Side-chain replacements in a minibinder against a C4-type zinc ribbon domain-containing protein

The target was a bacterial C4-type zinc ribbon domain-containing protein: MHPQLEILLQLQDLKSQRRELAEGTDESRVEVQEFHIDLQRALAELDQKIQEIEAELPENLRRRYQQIEGRGRAVVPVINGTCYGCFMSIPTAVVHEIQRNDAIRSCDHCGRILYGVG

The starting minibinder was: MSFAAFLVLRETRRYIGKEAVEKAIEFYDEYVKEGRSKKAFRKFRRKLLKLARKAPNSSAPYMIDRALSLFLSFQ

A model of the two together, with the target as the first chain:
Amino acid sequence: MHPQLEILLQLQDLKSQRRELAEGTDESRVEVQEFHIDLQRALAELDQKIQEIEAELPENLRRRYQQIEGRGRAVVPVINGTCYGCFMSIPTAVVHEIQRNDAIRSCDHCGRILYGVG
Amino acid sequence: MSFAAFLVLRETRRYIGKEAVEKAIEFYDEYVKEGRSKKAFRKFRRKLLKLARKAPNSSAPYMIDRALSLFLSFQ
């Protein structure tokens, strides 16, 4: 997988984890209690790791990610020829290119960054 | 329990199922007992992905492997 695509996926995952813990949903609270997690320390560790990961991105990719993130998930899979961000079909030849995971590729319909699963 | 381990267990619960969490804890404890070595991590990863490949959610192997990559970044 392209190194910058890996970094973008890790960043998105960390931000998702941080959001879930900060919201304190019933499910999240049960998990925090069951596994004995110090919530304030966990949020601080997440924030520090997010900063480290963001610093590894070129400025143009970081800005692009931030622009898309405002509308929902910025990095999404292509499953069965479909963008899982906007749910529009992607031409078969383009799907094959995305499946290689060797470059930063975007959906022509919504602009989200795409990766292949499989 | 470490924060990195929590991330892996949470994703296990969500993408594989609640029933897989006890096995995931076993695999993590084994990794710790084996000194958190690279070899121990490869074994931990292999066992957990084996569970994920059997899960009804076809995204489970991919999502679990991403969680394990994050876990490793905290080690």

All structures and binding effects here, however plausible, were computed rather than measured.

1. With Arg13 to Asn in its first helix, the binder was predicted to bind about as strongly as the starting design, which remained the incumbent. The arginine had formed salt bridges with target Glu27 and Glu31, whereas the shorter, neutral asparagine only grazed Glu31. Those charge pairs apparently added little.

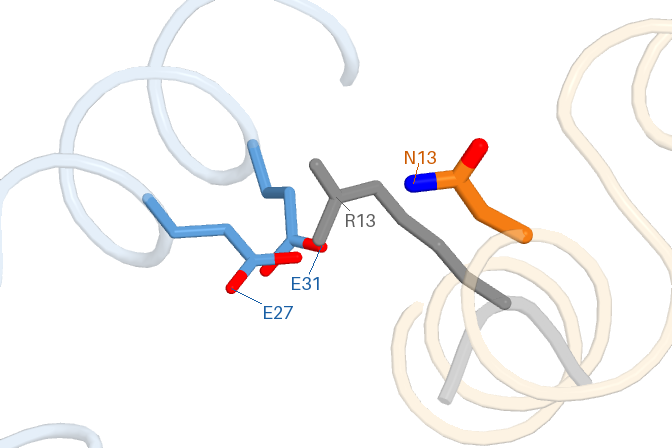
Arg13 to Asn beside target Glu27 and Glu31, with the old side chain gray, the new one orange and target residues blue. Each close-up shows one of several predicted models, with close polar atoms joined by dashes; some don't hold up in repeat predictions, and the text doesn't count them.

2. Leu70 to Val, in the binder's fourth helix, did not appreciably move predicted binding. Leucine had rested against target Gln10 and Leu14, and the smaller valine reached only Leu14. A new hydrogen bond from binder Ser69 to target Gln10 may have compensated. The incumbent stayed.

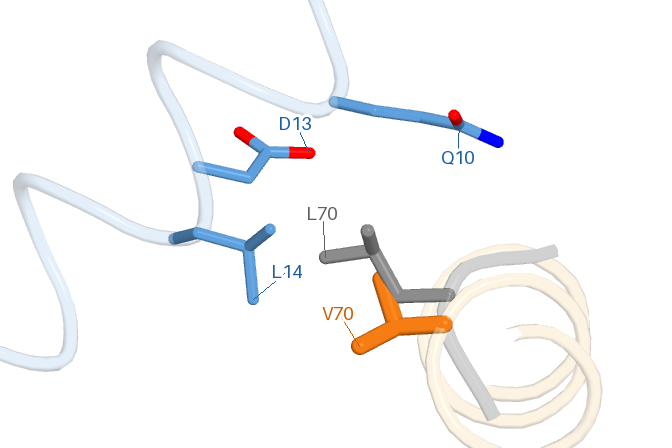
Leu70 to Val, with target Gln10, Asp13 and Leu14.

3. With Tyr62 to Ile, also in the fourth helix, the binder was expected to bind about as tightly. Isoleucine kept the nonpolar contact with target Val117 but gave up target Tyr115, suggesting that an aromatic ring was dispensable here. The replacement was not kept.

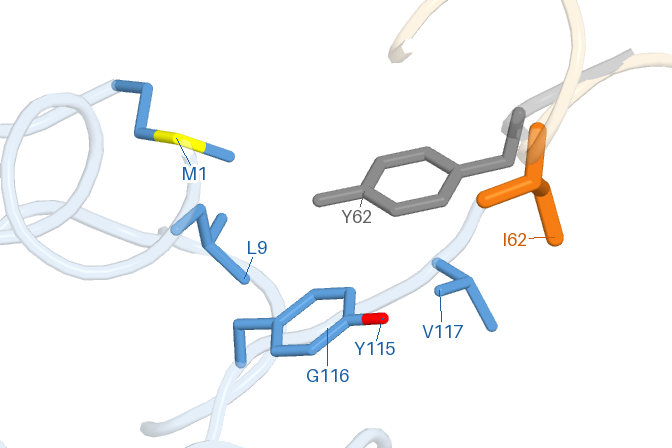
Tyr62 to Ile, with target Leu9, Tyr115 and Val117.

4. After Phe74 to Glu, the mutant showed a large loss in predicted affinity and was dropped. The phenylalanine, near the binder's C terminus, had lain against target Leu14 and Lys49. The mutant could not be placed reliably on the target, so its contacts were unknown, but putting a charge beside a leucine was a plausible cost.

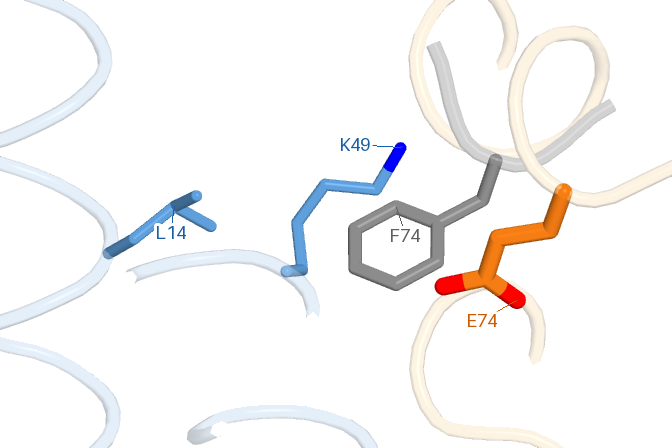
Phe74 to Glu, with target Leu14 and Lys49.

5. The computed binding call for Met1 to Asn was essentially no change. Methionine, in the binder's opening loop, had leaned on target Phe35, while asparagine only brushed Phe35 and His36. This terminal side chain seemed to matter little, and the starting design stood.

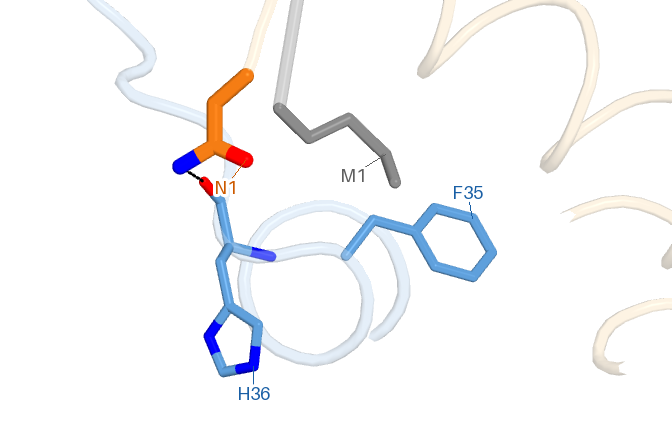
Met1 to Asn near target Phe35 and His36, with the old binder laid onto the new pose.

6. When Ser73 was changed to Leu, the binder was predicted to bind far more strongly. Serine, in the fourth helix, had offered only a backbone hydrogen bond to target Lys49. Leucine kept that bond and nestled among target Gln10, Leu14, Lys49 and Ile53, probably covering nonpolar surface that serine was too small and polar to use. Binder Ser69 also gained hydrogen bonds to target Glu6 and Gln10. This mutant became the incumbent.

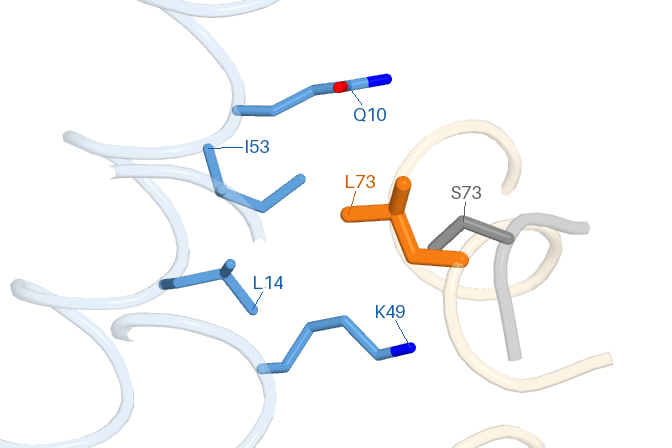
Ser73 to Leu, with target Gln10, Leu14, Lys49 and Ile53.

7. Arg10 to Leu, in the first helix, severely impaired predicted binding and was set aside. Leucine still touched target Glu31 but could not supply the arginine's hydrogen bond to target Gln17, although binder Glu11 picked one up. Binder Phe3, Phe6 and Leu73 also lost contacts, so the long polar side chain may have helped seat both helices.

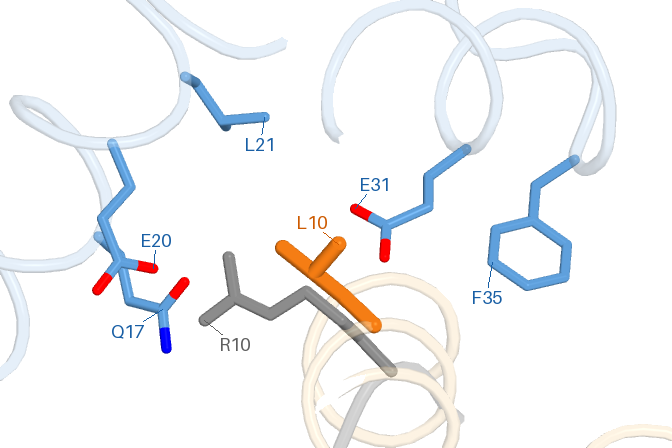
Arg10 to Leu, with target Gln17, Glu20, Leu21, Glu31 and Phe35.

8. With Phe3 to Leu and Tyr62 to Asp together, the binder was expected to bind more tightly. At the start of the first helix, Leu3 kept target Ala42 and Leu46 and exchanged target Leu21 for Glu45. Asp62 preserved the incumbent tyrosine's hydrogen bond to target Tyr115 and its contact with Val117. Nearby, binder Arg66 gained a hydrogen bond to Tyr115, though it lost a salt bridge to target Glu6 and approached the like-charged target Arg73. Neither replacement was tried alone, so neither could take the credit. Both were carried forward.

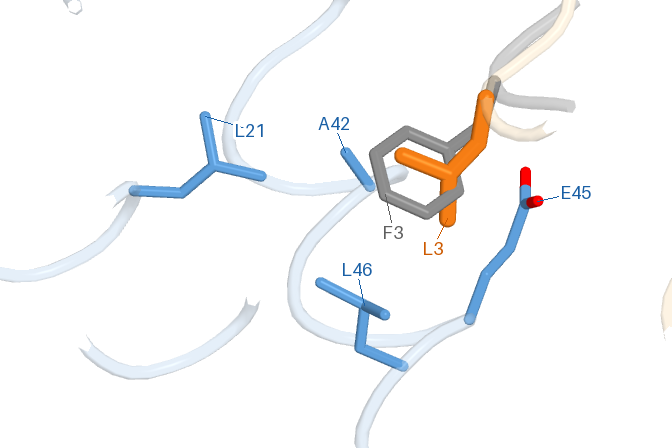
Phe3 to Leu, with target Leu21, Ala42, Glu45 and Leu46.

9. After Ser2 to Thr and Leu70 to Phe, modelled affinity fell far below the incumbent's, and neither was kept. Binder Ser2 had only skimmed target Ile37, and threonine made no lasting contact. Phe70 retained target Asp13 and Leu14 but traded Gln10 for Gln17, while binder Met1, Leu3 and Asp62 lost contacts. The bulkier ring may have shifted the fit, though the pairing left the cause unresolved.

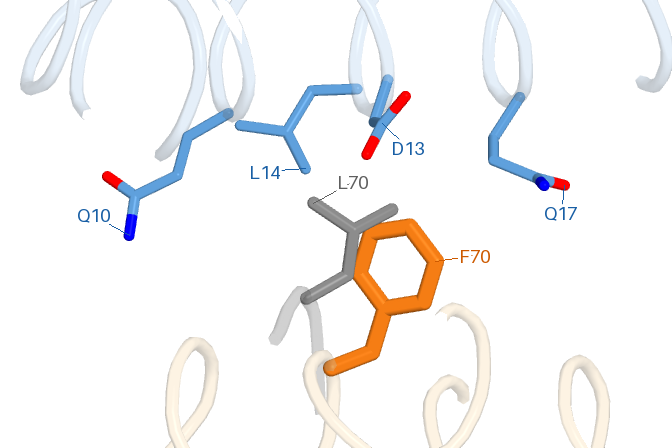
Leu70 to Phe, with target Gln10, Asp13, Leu14 and Gln17.

10. For Leu3 to Ile, the binding prediction was no real change. Isoleucine met the same target residues, Ala42, Glu45 and Leu46, so this patch appeared indifferent to where the aliphatic side chain branched. Leucine stayed.

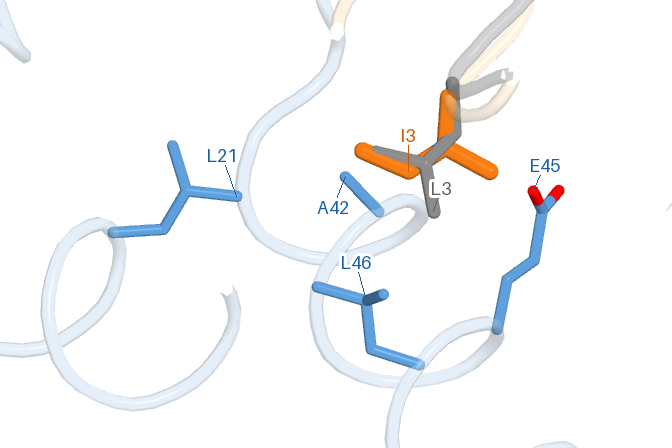
Leu3 to Ile, with target Leu21, Ala42, Glu45 and Leu46.

11. When Leu3 was changed to His, the binder was predicted to bind far less strongly. Histidine reached target Ala42 and Leu46 but not Glu45, and the distant binder Asp62 lost its hold on target Tyr115 and Val117. Since phenylalanine had been accommodated here, polarity seemed a likelier problem than the ring itself. The incumbent was unchanged.

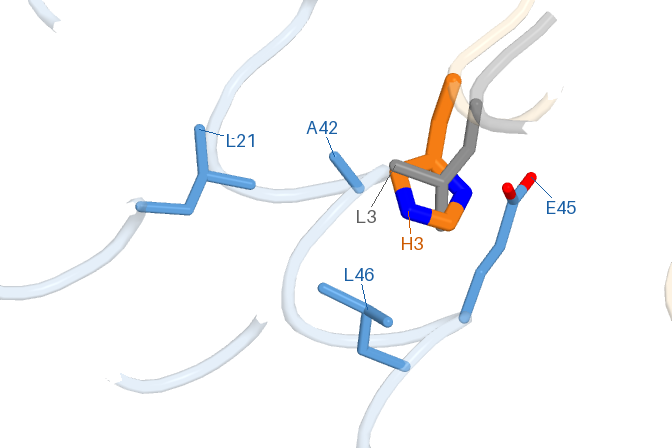
Leu3 to His, with target Leu21, Ala42, Glu45 and Leu46.

12. Leu3 to Ile with Arg14 to Lys left predicted binding about where it was. Ile3 again matched leucine's contacts. Further along the first helix, Arg14 had formed salt bridges with target Glu20, Glu27 and Glu31, while lysine scarcely reached Glu20. New contacts from binder Arg10 to target Glu20 and from binder Arg13 to target Glu34 may have made up the difference. Neither replacement was adopted.

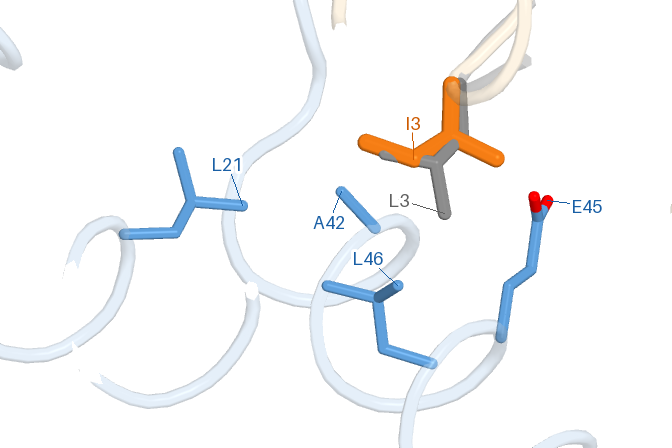
Leu3 to Ile in the double mutant, with target Leu21, Ala42, Glu45 and Leu46.

13. With Leu73 to Phe, the binder was expected to bind much less tightly. The ring still touched target Leu14, Lys49 and Ile53, but the backbone hydrogen bond to Lys49 disappeared, and target Gln10 lost both its contact with this position and its hydrogen bond to binder Ser69. The site apparently required a particular size and shape as well as hydrophobicity, and leucine was retained.

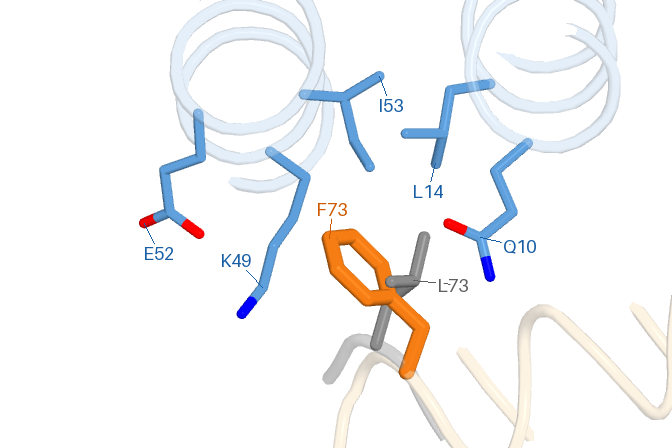
Leu73 to Phe, with target Gln10, Leu14, Lys49, Glu52 and Ile53.

14. After Arg66 to Tyr, in the fourth helix, the mutant showed a loss in predicted affinity and was discarded. Arginine had made a salt bridge with target Asp13 and a hydrogen bond to target Tyr115. Tyrosine instead lay against Asp13 and hydrogen-bonded to target Gln17, while binder Asp62 lost its contacts. Removing the positive charge near target Arg73 seemingly did not repay those losses.

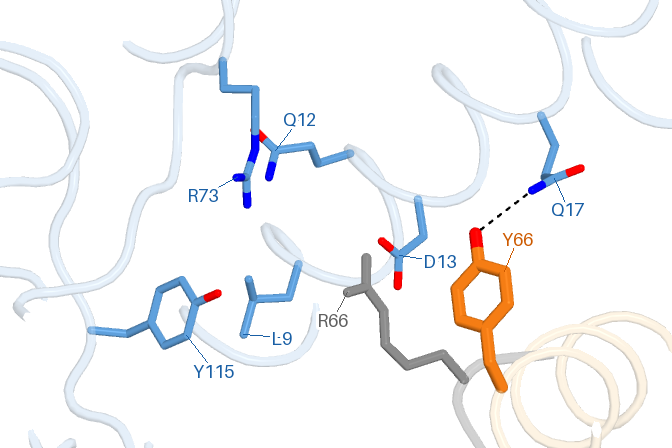
Arg66 to Tyr, with target Asp13, Gln17, Arg73 and Tyr115.

15. The computed binding call for Glu11 to Ala was a gain. This first-helix glutamate had hardly touched target Gln17, and alanine made no persistent contact, so the benefit was probably indirect. Binder Arg10 gained a hydrogen bond to target Ser28 and a salt bridge with target Glu31, perhaps because a competing negative neighbor was gone. The backbones of binder Met1 and target His36 also formed a hydrogen bond. This mutant became the incumbent.

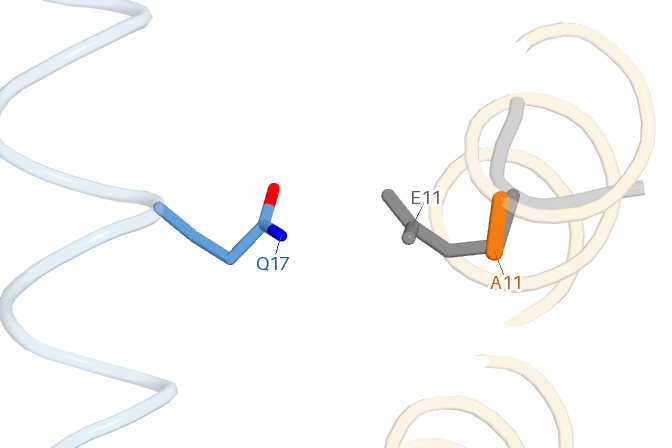
Glu11 to Ala, with target Gln17.

16. Given Lys39 to Glu and Leu73 to Ser, the binder was predicted to bind far less strongly, and the incumbent stood. Position 39, in its third helix, had no stable target contact with either side chain. Ser73 kept the backbone hydrogen bond to target Lys49 but surrendered leucine's packing against Gln10, Leu14, Lys49 and Ile53. In light of mutant 6, that reversion was the likely cause.

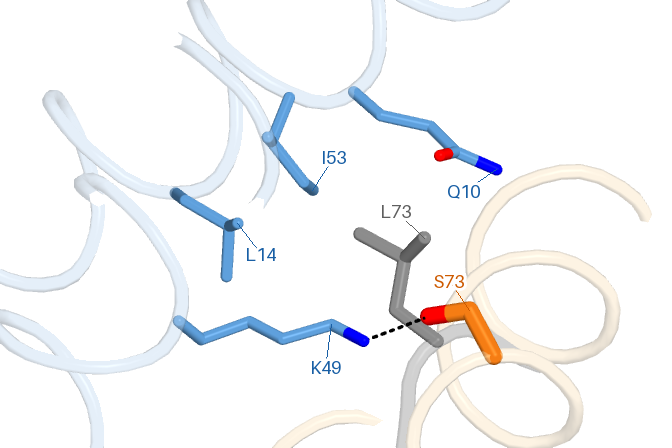
Leu73 to Ser, with target Gln10, Leu14, Lys49 and Ile53.

17. Arg13 to Glu was worth a look, because reversing the charge hardly moved predicted binding. Salt bridges with target Glu27 and Glu31 gave way to a carboxylate close to target Glu31 and Glu34. The contacts did not explain this tolerance, but it agreed with the asparagine result in mutant 1. Arginine stayed.

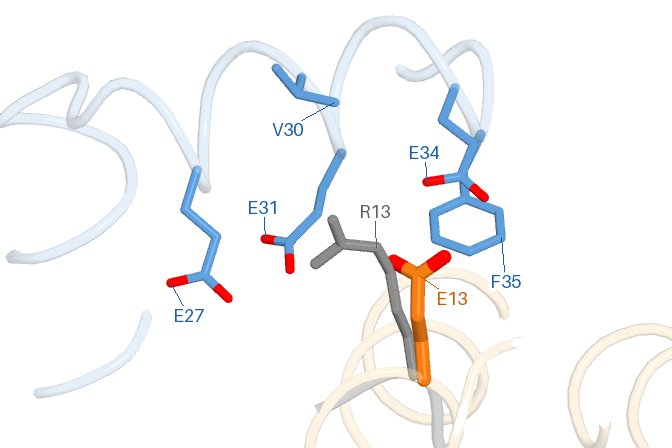
Arg13 to Glu, with target Glu27, Glu31 and Glu34.

18. With Leu3 to Tyr and Leu73 to Thr, the binder was expected to bind much less tightly. Tyr3 touched target Ala42, Glu45 and Leu46 and added a hydrogen bond to Gln17, but binder Phe6 lost target Leu21 and Val32. Thr73, like serine, kept only the backbone hydrogen bond to target Lys49. The loss fitted the pattern at position 73, although tyrosine's share could not be separated. Neither was kept.

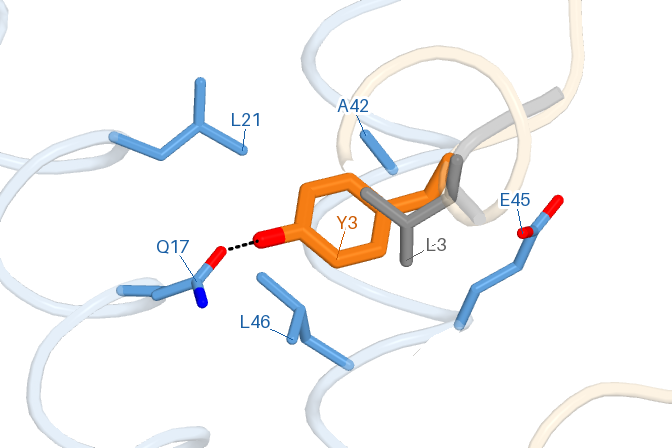
Leu3 to Tyr, with target Gln17, Leu21, Ala42, Glu45 and Leu46.

The best design of the series was mutant 15, which combined Phe3 to Leu, Glu11 to Ala, Tyr62 to Asp and Ser73 to Leu. Its interface was modelled with confidence, and its predicted binding was far better than that of the start.

Its sequence was: MSLAAFLVLRATRRYIGKEAVEKAIEFYDEYVKEGRSKKAFRKFRRKLLKLARKAPNSSAPDMIDRALSLFLLFQ

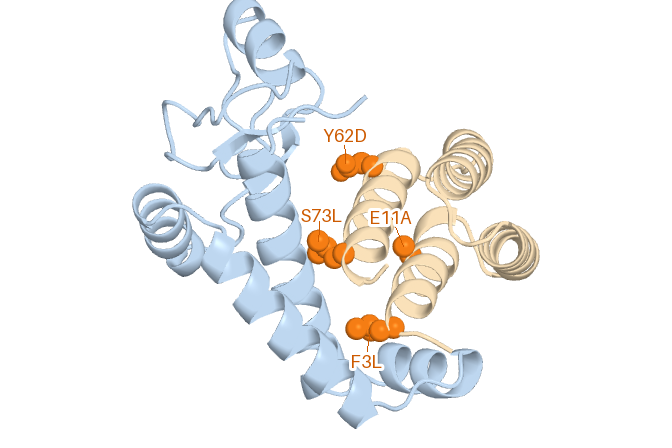
The final complex, with the target pale blue, the binder pale orange and side chains that differ from the start as orange spheres.

Against this target, the predictions most clearly favored well-fitted hydrophobic side chains at the end of the binder's fourth helix. Leu73 and Phe74 covered the surface around target Leu14 and Lys49, supported by position 70, where leucine or valine served. Further back along that helix, Arg66 was preferred to tyrosine opposite target Asp13, while position 62 accepted varied chemistry.

On the first helix, they favored leucine or isoleucine at position 3 against target Leu46, arginine at position 10 facing target Gln17 and the nearby glutamates, and alanine over glutamate at position 11. Binder Phe6 sat among target Leu21, Phe35 and Ile37 but was never varied. Binder Arg13 and Arg14 tolerated the replacements tried, despite their salt bridges.

The predictions argued against a small polar residue or phenylalanine at binder position 73, glutamate at 74, histidine at 3, leucine at 10 and, less certainly, phenylalanine at 70.